# Tuning a nanobody against an ACT domain-containing protein

The target, an ACT domain-containing protein from an unclassified Psychromonas (possibly just one domain of it): MSNQILLTITGEYHVNLVNMLSEKTHALEGKWLNSKINHIDNQMAGLIKVELDPQHLKQLIDDIKQLGLTVTWMELPPIVEDQVTRFNLSIDAKDRLGLVKDISAVLNDYDLQLQNMECNRIGVPDIGGTVFTSHFHISTVNPLDQDELLKSLQQISTDLVADIKKL

The starting nanobody: DVQLQESGGGSVQAGGSLTLSCTASGLGFGSNIMGWYRQAPGKERELIATIFSSGSASYKDSVQGRFIITRDNTGDNTKSTVTLQMNRLKPEDTAVYYCNTLSSTDGGETWGQGTRVTVSS

Here is the predicted structure of the unmutated complex.
């Protein structure tokens, strides 16, 4: 039986946000097990896994709401983790419509779990164009033919550069 | 809307037992936590036992080992019944007992109307 809780939090980003959230959790003897927190512009979203005595959950939720954040929660069941292999995948290409869709379709064809994705578009003044940059943290329980994956990604655009590293 | 119906309060002599029941209806699909609070005359309301949808329970030290909280969820997930078995009751357990639920989706609370428990010496 697990007393692990997943918090889903959204709201305005503040420079001290992570510190305030961790302090509220610690004050209730909660253990911050895992988190994924990010912001785009001045808005943040995060997932925080906490081990917490159920009697403190209401107070934690109230404390987070008093910080001005929206929060929902979910009890997490015990999970038996499969042994997975993890990779970092970087993809750069000239930007175009549908690029993220095409990349995602290839990753899906290889049954890769997406653990993290960051994508940005960067103007390049010297050439007057926009470059799509991306970084993926992916995992799989199956063997992965890295060369075949890279070849499939290369077919998306002639200028696409991909690099993969096993972790 | 979530609706709570409490039952099972009453009077008992010290050392006796009572069973409180709380039926919640209108629960959403998300996780929720249900629990029992009590308020003795002149005292602040205090949380004494909680239970997740999964059946995982927690107790305040003053009732640990004497009170047992259990939960039965219906197969259609529209109702839950939480039971508080109170054993070896003491006069200091005299209070109004309130059922409560905390929603996973917005942290909203719903309270029952309360049921009185009186434990005589």
């Amino acid at each position: 039986m697990s007393n692990q809780i997943l918090l889903t939090i959204t709201g305005e980003y503040h420079v001290n946000l992570v510190n305030m959230l961790s302090e509220k959790t610690h004050a209730l003897e909660g253990k911050w097990l895992n988190s994924k927190i990010n912001h785009i512009d001045n808005q943040m979203a995060g997932l925080i896994k906490v081990e917490l005595d159920p009697q403190h959950l209401k107070q934690l939720i109230d404390d987070i709401k008093q910080l001005g954040l929206t929060v929902t929660w979910m009890e997490l069941p015990p999970i038996v983790e499969d042994q997975v292999t993890r990779f970092n995948l970087s993809i750069d290409a000239k930007d175009r419509l549908g690029l993220v869709k095409d990349i995602s379709a290839v990753l899906n064809d290889y049954d890769l779990q997406l653990q993290n994705m960051e994508c940005n578009r960067i103007g390049v003044p010297d050439i007057g164009g926009t470059v799509f940059t991306s970084h993926f943290h992916i995992s799989t329980v199956n063997p992965l033919d890295q060369d075949e994956l890279l070849k499939s990604l290369q077919q998306i655009s002639t200028d696409l550069v991909a690099d993969i590293k096993k972790l | 809307d979530v609706q709570l119906q409490e039952s099972g309060g009453g009077s008992v002599q010290a050392g006796g037992s009572l069973t409180l029941s709380c039926t919640a209806s209108g629960l959403g699909f998300g996780s929720n936590i249900m629990g029992w609070y009590r308020q003795a005359p002149g005292k602040e309301r205090e949380l004494i036992a909680t239970i997740f949808s999964s059946g995982s329970a927690s107790y305040k030290d003053s009732v640990q080992g004497r009170f047992i909280i259990t939960r039965d969820n219906t197969g259609d997930n529209t109702k839950s019944t939480v039971t508080l078995q109170m054993n070896r009751l003491k006069p200091e357990d005299t209070a109004v007992y309130y059922c409560n639920t905390l929603s996973s989706t917005d942290g909203g609370e719903t309270w029952g109307q309360g049921t009185r428990v009186t434990v005589s010496s």

The target site combines a helix bearing Pro54, Gln55, Leu57, Lys58 and Lys65, a strand bearing Trp73 and Glu75, and the nearby N-terminus. The nanobody's CDR1 and CDR2 span Pro54 and the strand, while CDR3 hydrogen-bonds to Trp73 and reaches the lysines.

All structures and outcomes here are computer predictions, not measurements. Numbering is sequential along each chain, rather than by an antibody scheme. Mutations are always in the nanobody, and each mutant is compared with the working design, the best so far.

## Mutant 1

Problem: What do Phe52Leu in CDR2 and Ser104Arg in CDR3 do?

Solution: Predicted binding is weaker, and no reliable pose emerges. Phe52 had rested against target Ile5, Pro54, Leu57, Trp73 and Glu75, while Ser104 paired backbones with Trp73. Shrinking the first or enlarging the second could spoil the fit.

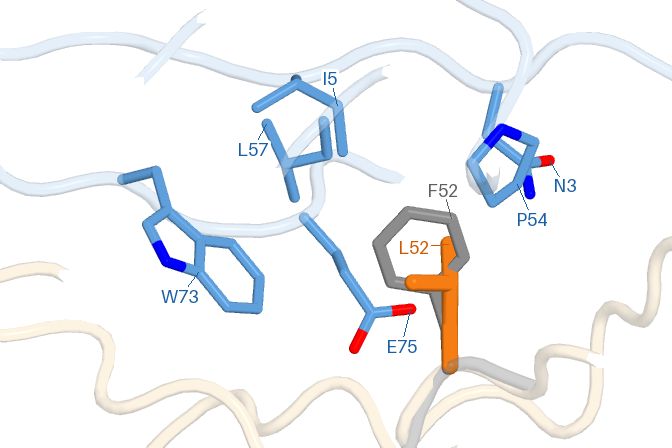
Phe52Leu near target Ile5, Pro54 and Trp73, with the old side chain gray, the new one orange and target residues blue. Here and below, any dashes link polar atoms that lie close in one sampled model; only those that persist from model to model count as bonds in the text.

## Mutant 2

Problem: How do Phe52Ile and Ser104Val fare?

Solution: They are predicted to impair binding, again leaving the pose uncertain. Both new side chains branch close to the backbone, and isoleucine lacks phenylalanine's flat face. Either mutation could be responsible.

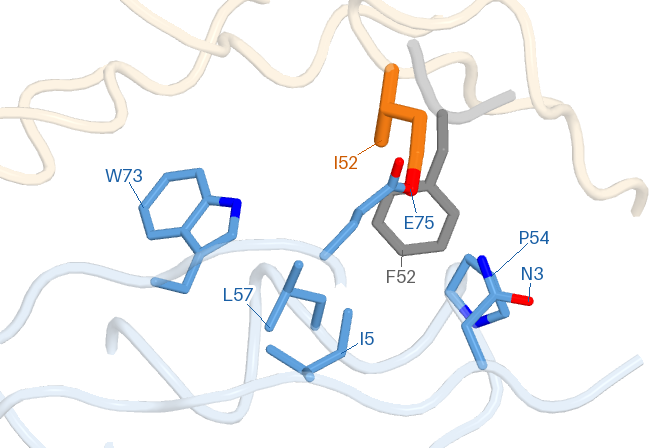
Phe52Ile beside target Ile5, Pro54, Leu57 and Trp73.

## Mutant 3

Problem: What follows from Ser103Thr and Glu109Arg in CDR3?

Solution: The predicted effect is negative, with no dependable pose. Ser103's backbone had bonded to target Trp73, and Glu109 formed a salt bridge with target Lys58. Arginine may repel that lysine, though threonine could also contribute.

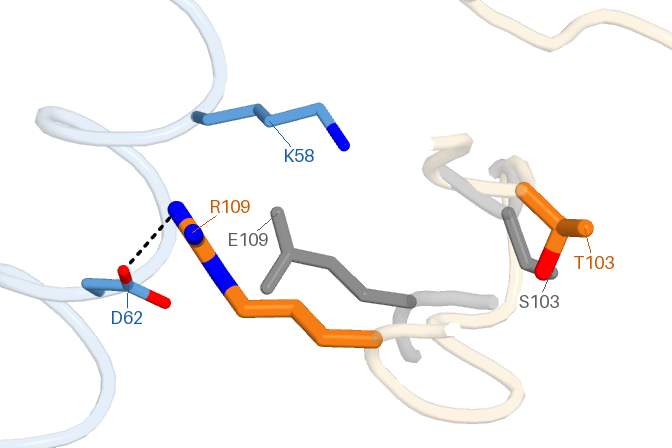
Glu109Arg and Ser103Thr with target Lys58 and Asp62.

## Mutant 4

Problem: What happens with Asn32Arg and Ile33Leu in CDR1?

Solution: The mutant ranks better and becomes the working design. Leu33 keeps isoleucine's contacts with target Pro54 and Trp73 and adds Leu57, perhaps filling this hydrophobic patch more fully. Position 32 only grazes the target, before and after. Nanobody Thr50 also gains target Pro54, and Ser53 gains hydrogen bonds to target Glu75.

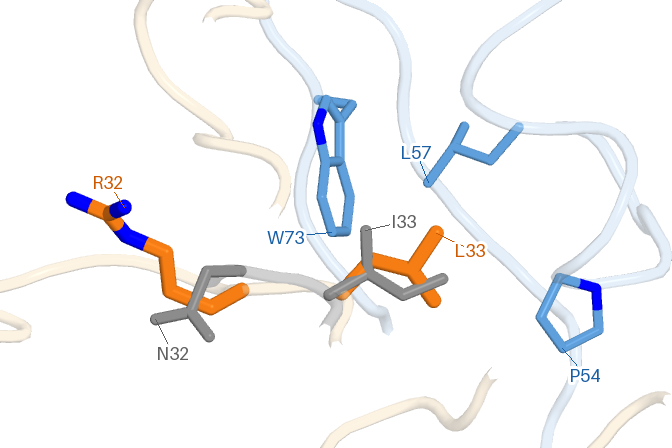
Ile33Leu and Asn32Arg with target Pro54, Leu57 and Trp73.

## Mutant 5

Problem: What does Ser103Val do alone?

Solution: Predicted binding is far weaker, and the nanobody cannot be placed reliably. Serine's backbone had hydrogen-bonded to target Trp73. Since the threonine mutant also ranks worse, a branched side chain may crowd this stretch or shift its backbone.

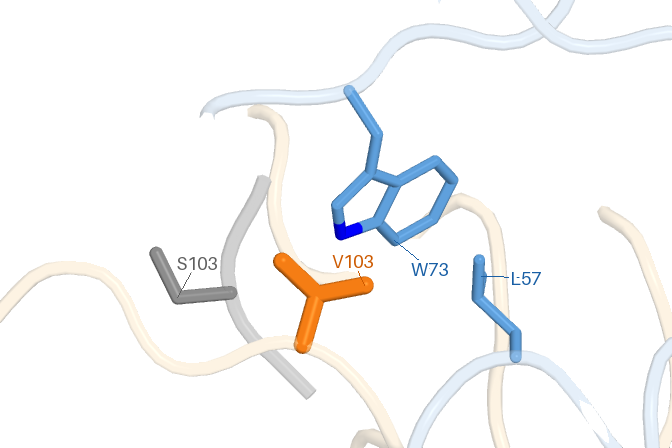
Ser103Val laid onto the earlier design's pose, beside target Leu57 and Trp73.

## Mutant 6

Problem: How do Leu102Ser and Gly107Arg affect CDR3?

Solution: The pair is predicted to be severely damaging, yielding no trustworthy pose. Leu102 had covered target Leu57, Lys58 and Trp73, and Gly107's backbone bonded to Lys58. Serine gives up hydrophobic bulk, while arginine brings positive charge near the lysines; either could matter.

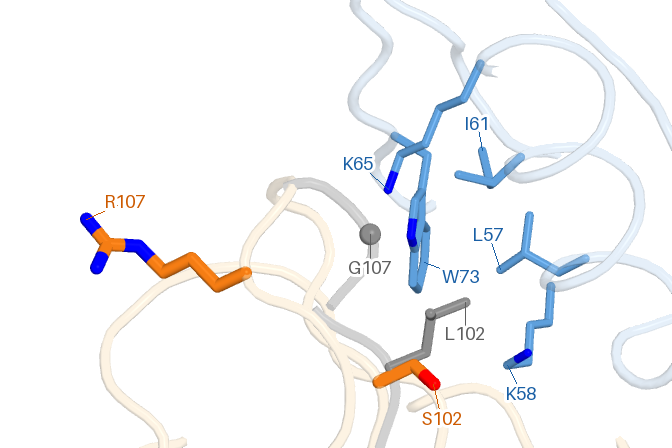
Leu102Ser and Gly107Arg among target Leu57, Lys58, Lys65 and Trp73.

## Mutant 7

Problem: What comes of Ser53Leu and Ser54Leu in CDR2?

Solution: The mutant ranks worse. Both backbones still bond to target Glu75, but Ser53's side-chain bond is gone. Leu54 adds contact with Glu75 and target Pro77, which apparently does not offset putting greasy groups beside a charge.

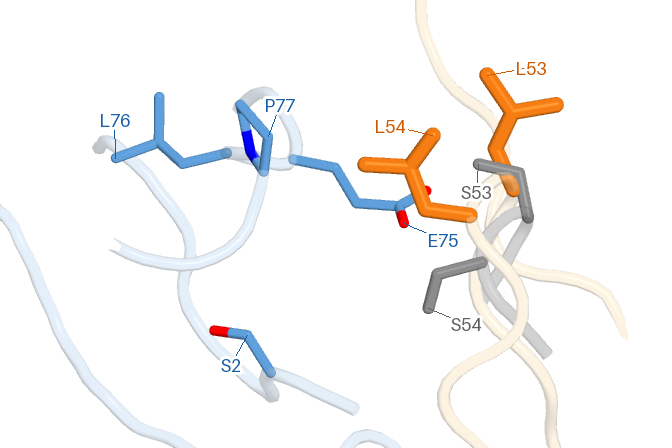
Ser53Leu and Ser54Leu near target Glu75 and Pro77.

## Mutant 8

Problem: What if Phe52Leu accompanies Ser53Leu?

Solution: Predicted binding weakens. The leucine at 52 picks up target Asn3 but loses Leu57, and position 53 again loses its side-chain bond to target Glu75. Nanobody Ser31 also lets go of Glu75, and Thr50 of target Pro54, suggesting a looser fit overall.

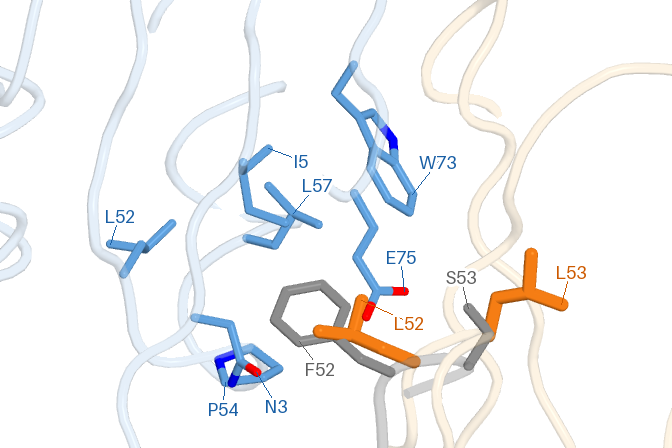
Phe52Leu and Ser53Leu with target Asn3, Pro54, Leu57 and Glu75.

## Mutant 9

Problem: What is the effect of Ser54Asn with Ser104Asp?

Solution: They are predicted to be tolerated, with no clear gain, so the working design stays. Asn54 adds a hydrogen bond to target Ser2's backbone, and Asp104 keeps serine's contacts with target Trp73. Lost bonds from nanobody Ser58 to target Asp53 and from Gly107 to target Lys58 may cancel the addition.

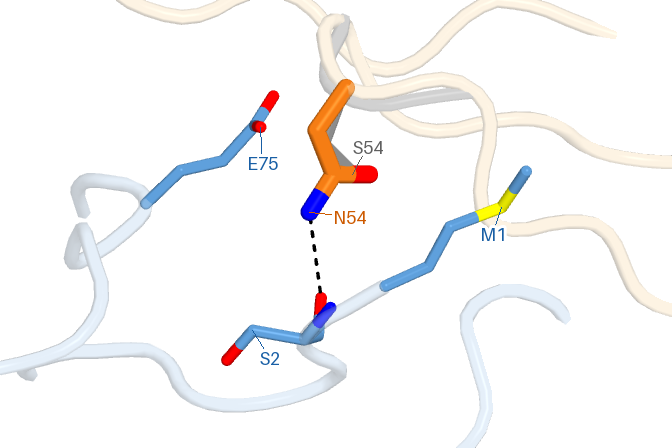
Ser54Asn near target Met1, Ser2 and Glu75.

## Mutant 10

Problem: How does Ala57Tyr in CDR2 fare?

Solution: It is predicted to impair binding. Both side chains merely brush target Pro54, so the harm is probably indirect. Nanobody Thr50 loses Pro54, while Ser53 and Ser58 lose hydrogen bonds to target Glu75 and Gln55, respectively, as though the ring displaces the loop.

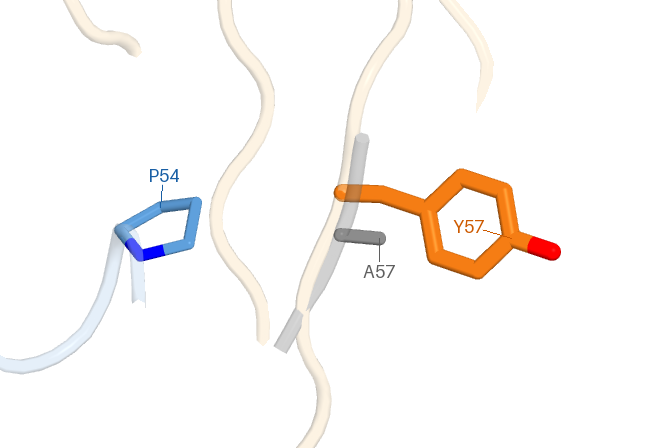
Ala57Tyr beside target Pro54.

## Mutant 11

Problem: What do Ser56Asn in CDR2 and Glu109Asn do?

Solution: Their predicted effect is negative. Asn56 keeps the bond to target Asn3 and adds contacts with Met1 and Ser2. Asn109 still touches target Lys58 but cannot form a salt bridge, and Gly107's bond there disappears. The lost charge pairing plausibly outweighs the gains.

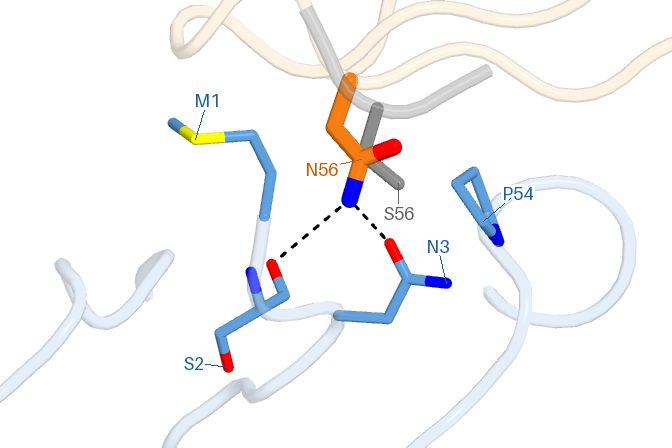
Ser56Asn with target Met1, Ser2 and Asn3.

## Mutant 12

Problem: What happens with Ser54Val and Ser104Phe?

Solution: The mutant ranks far worse and has no convincing pose. The serines had made backbone bonds to target Glu75 and Trp73, respectively. A bulky ring at 104 may obstruct that close approach, although valine's share is unknown.

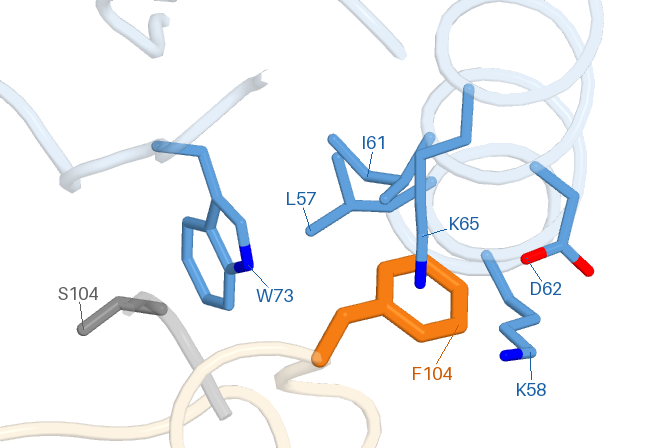
Ser104Phe laid onto the earlier design's pose, near target Leu57, Ile61 and Trp73.

## Mutant 13

Problem: What does Phe52Tyr do alone?

Solution: It is predicted to be advantageous and joins the working design. The ring keeps target Ile5, Pro54 and Glu75, trades Leu57 and Trp73 for Asn3 and Asp53, and hydrogen-bonds to the backbone of target Leu52. Its hydroxyl probably supplies a polar anchor while preserving aromatic packing. Nanobody Ser54 gains a bond to target Ser2, whereas Gly107's bond to target Lys58 proves dispensable.

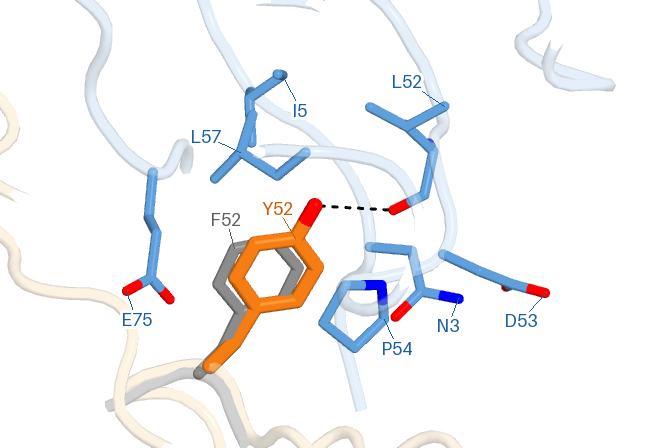
Phe52Tyr among target Asn3, Ile5, Leu52, Asp53 and Pro54.

## Mutant 14

Problem: What follows from Arg32Asn, a reversion, with Ser104Gly?

Solution: Predicted binding is stronger, and both mutations are carried forward. Position 32 remains peripheral. Gly104 gives up packing against target Trp73 but retains the backbone pairing, while nanobody Leu102 gains Trp73 and Ser31 gains target Met74. Glycine may let the loop settle closer, though its effect is not isolated.

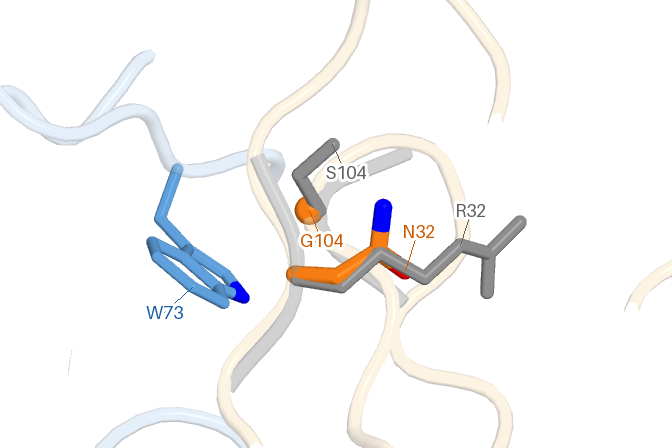
Ser104Gly and Arg32Asn with target Trp73.

## Mutant 15

Problem: How does reverting Leu33Ile fare alongside Ile51Lys in CDR2?

Solution: The pair is predicted to be damaging. Ile33 touches target Pro54, Leu57 and Trp73 just as leucine did, and position 51 still only skims Pro54. Neighbouring CDR2 contacts show both gains and losses, leaving the result without a clear explanation.

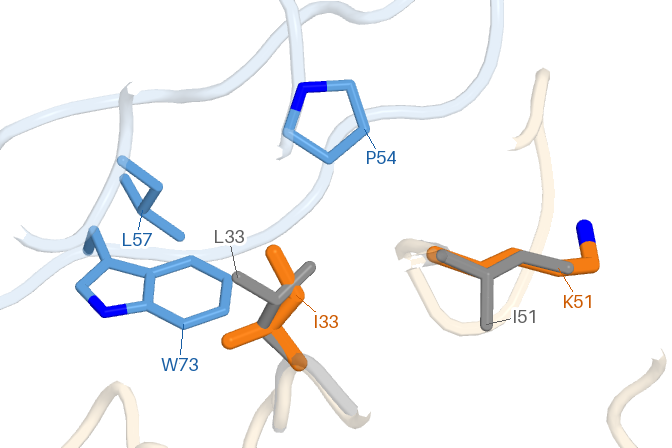
Leu33Ile and Ile51Lys with target Pro54, Leu57 and Trp73.

## Mutant 16

Problem: What do Ser53Ile and Leu102Phe do together?

Solution: Predicted binding is about the same, and neither is kept. Phe102 retains leucine's contacts and reaches target Ile61, but nanobody Ser103 loses its bond to target Trp73. Ile53 swaps a side-chain hydrogen bond to target Glu75 for packing. These changes may balance.

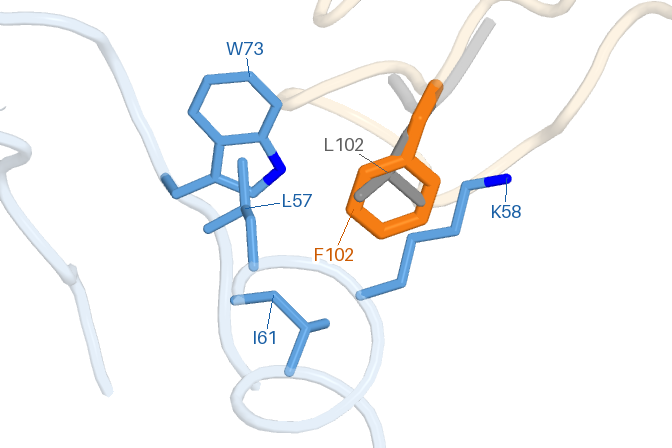
Leu102Phe against target Leu57, Lys58, Ile61 and Trp73.

## Mutant 17

Problem: What comes of Tyr59Phe in CDR2 with Gly104Asp?

Solution: The mutant ranks worse. Position 59 hardly meets target Gln55 either way, while Asp104 keeps the backbone pairing with target Trp73 and adds packing. CDR2 gains hydrogen bonds but loses packing against target Asp53 and Asn3. The contacts do not settle the cause, though the result fits a preference for glycine at 104.

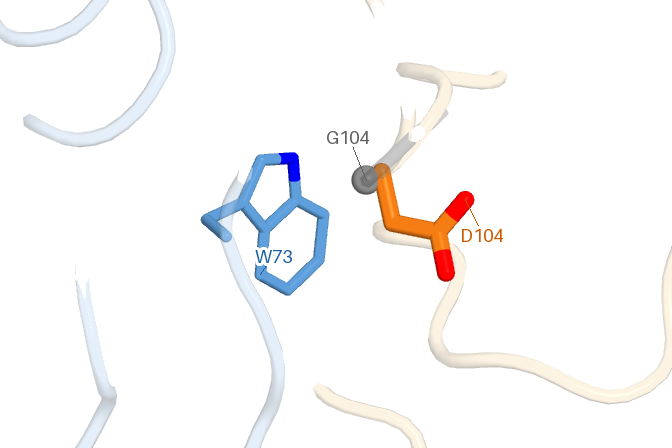
Gly104Asp beside target Trp73.

## The resulting design

Mutant 14 is the best overall, differing from the start by Ile33Leu, Phe52Tyr and Ser104Gly. Its predicted binding is far stronger than the start's, with moderate confidence in the modelled interface.

Its sequence: DVQLQESGGGSVQAGGSLTLSCTASGLGFGSNLMGWYRQAPGKERELIATIYSSGSASYKDSVQGRFIITRDNTGDNTKSTVTLQMNRLKPEDTAVYYCNTLSGTDGGETWGQGTRVTVSS

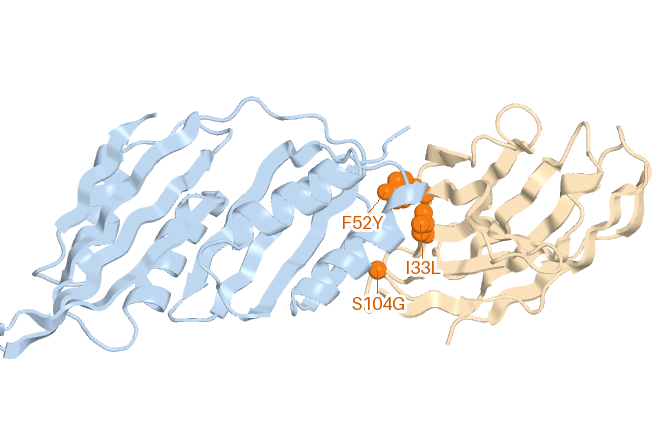
The final complex, with the target pale blue, the nanobody pale orange and the side chains that differ from the start as orange spheres.

## What this target wants

The predictions favor hydrophobic cover for target Pro54, Leu57 and Trp73, supplied by leucines at nanobody positions 33 and 102; phenylalanine at 102 also appears acceptable. At 52 they favor tyrosine, which packs while bonding to the target's backbone.

Along the target strand, they favor small residues: serine at 103 and glycine at 104 for backbone bonding to Trp73, and serines at 53 and 54 beside Glu75, though 53 and 54 allow some variation. Glutamate at 109 appears to suit target Lys58.

They disfavor valine at 103 and tyrosine at 57, each tested alone. Paired mutations suggest, less firmly, avoiding aliphatic residues at 52, bulky or hydrophobic ones at 104, serine at 102, and positive charge facing the target's lysines.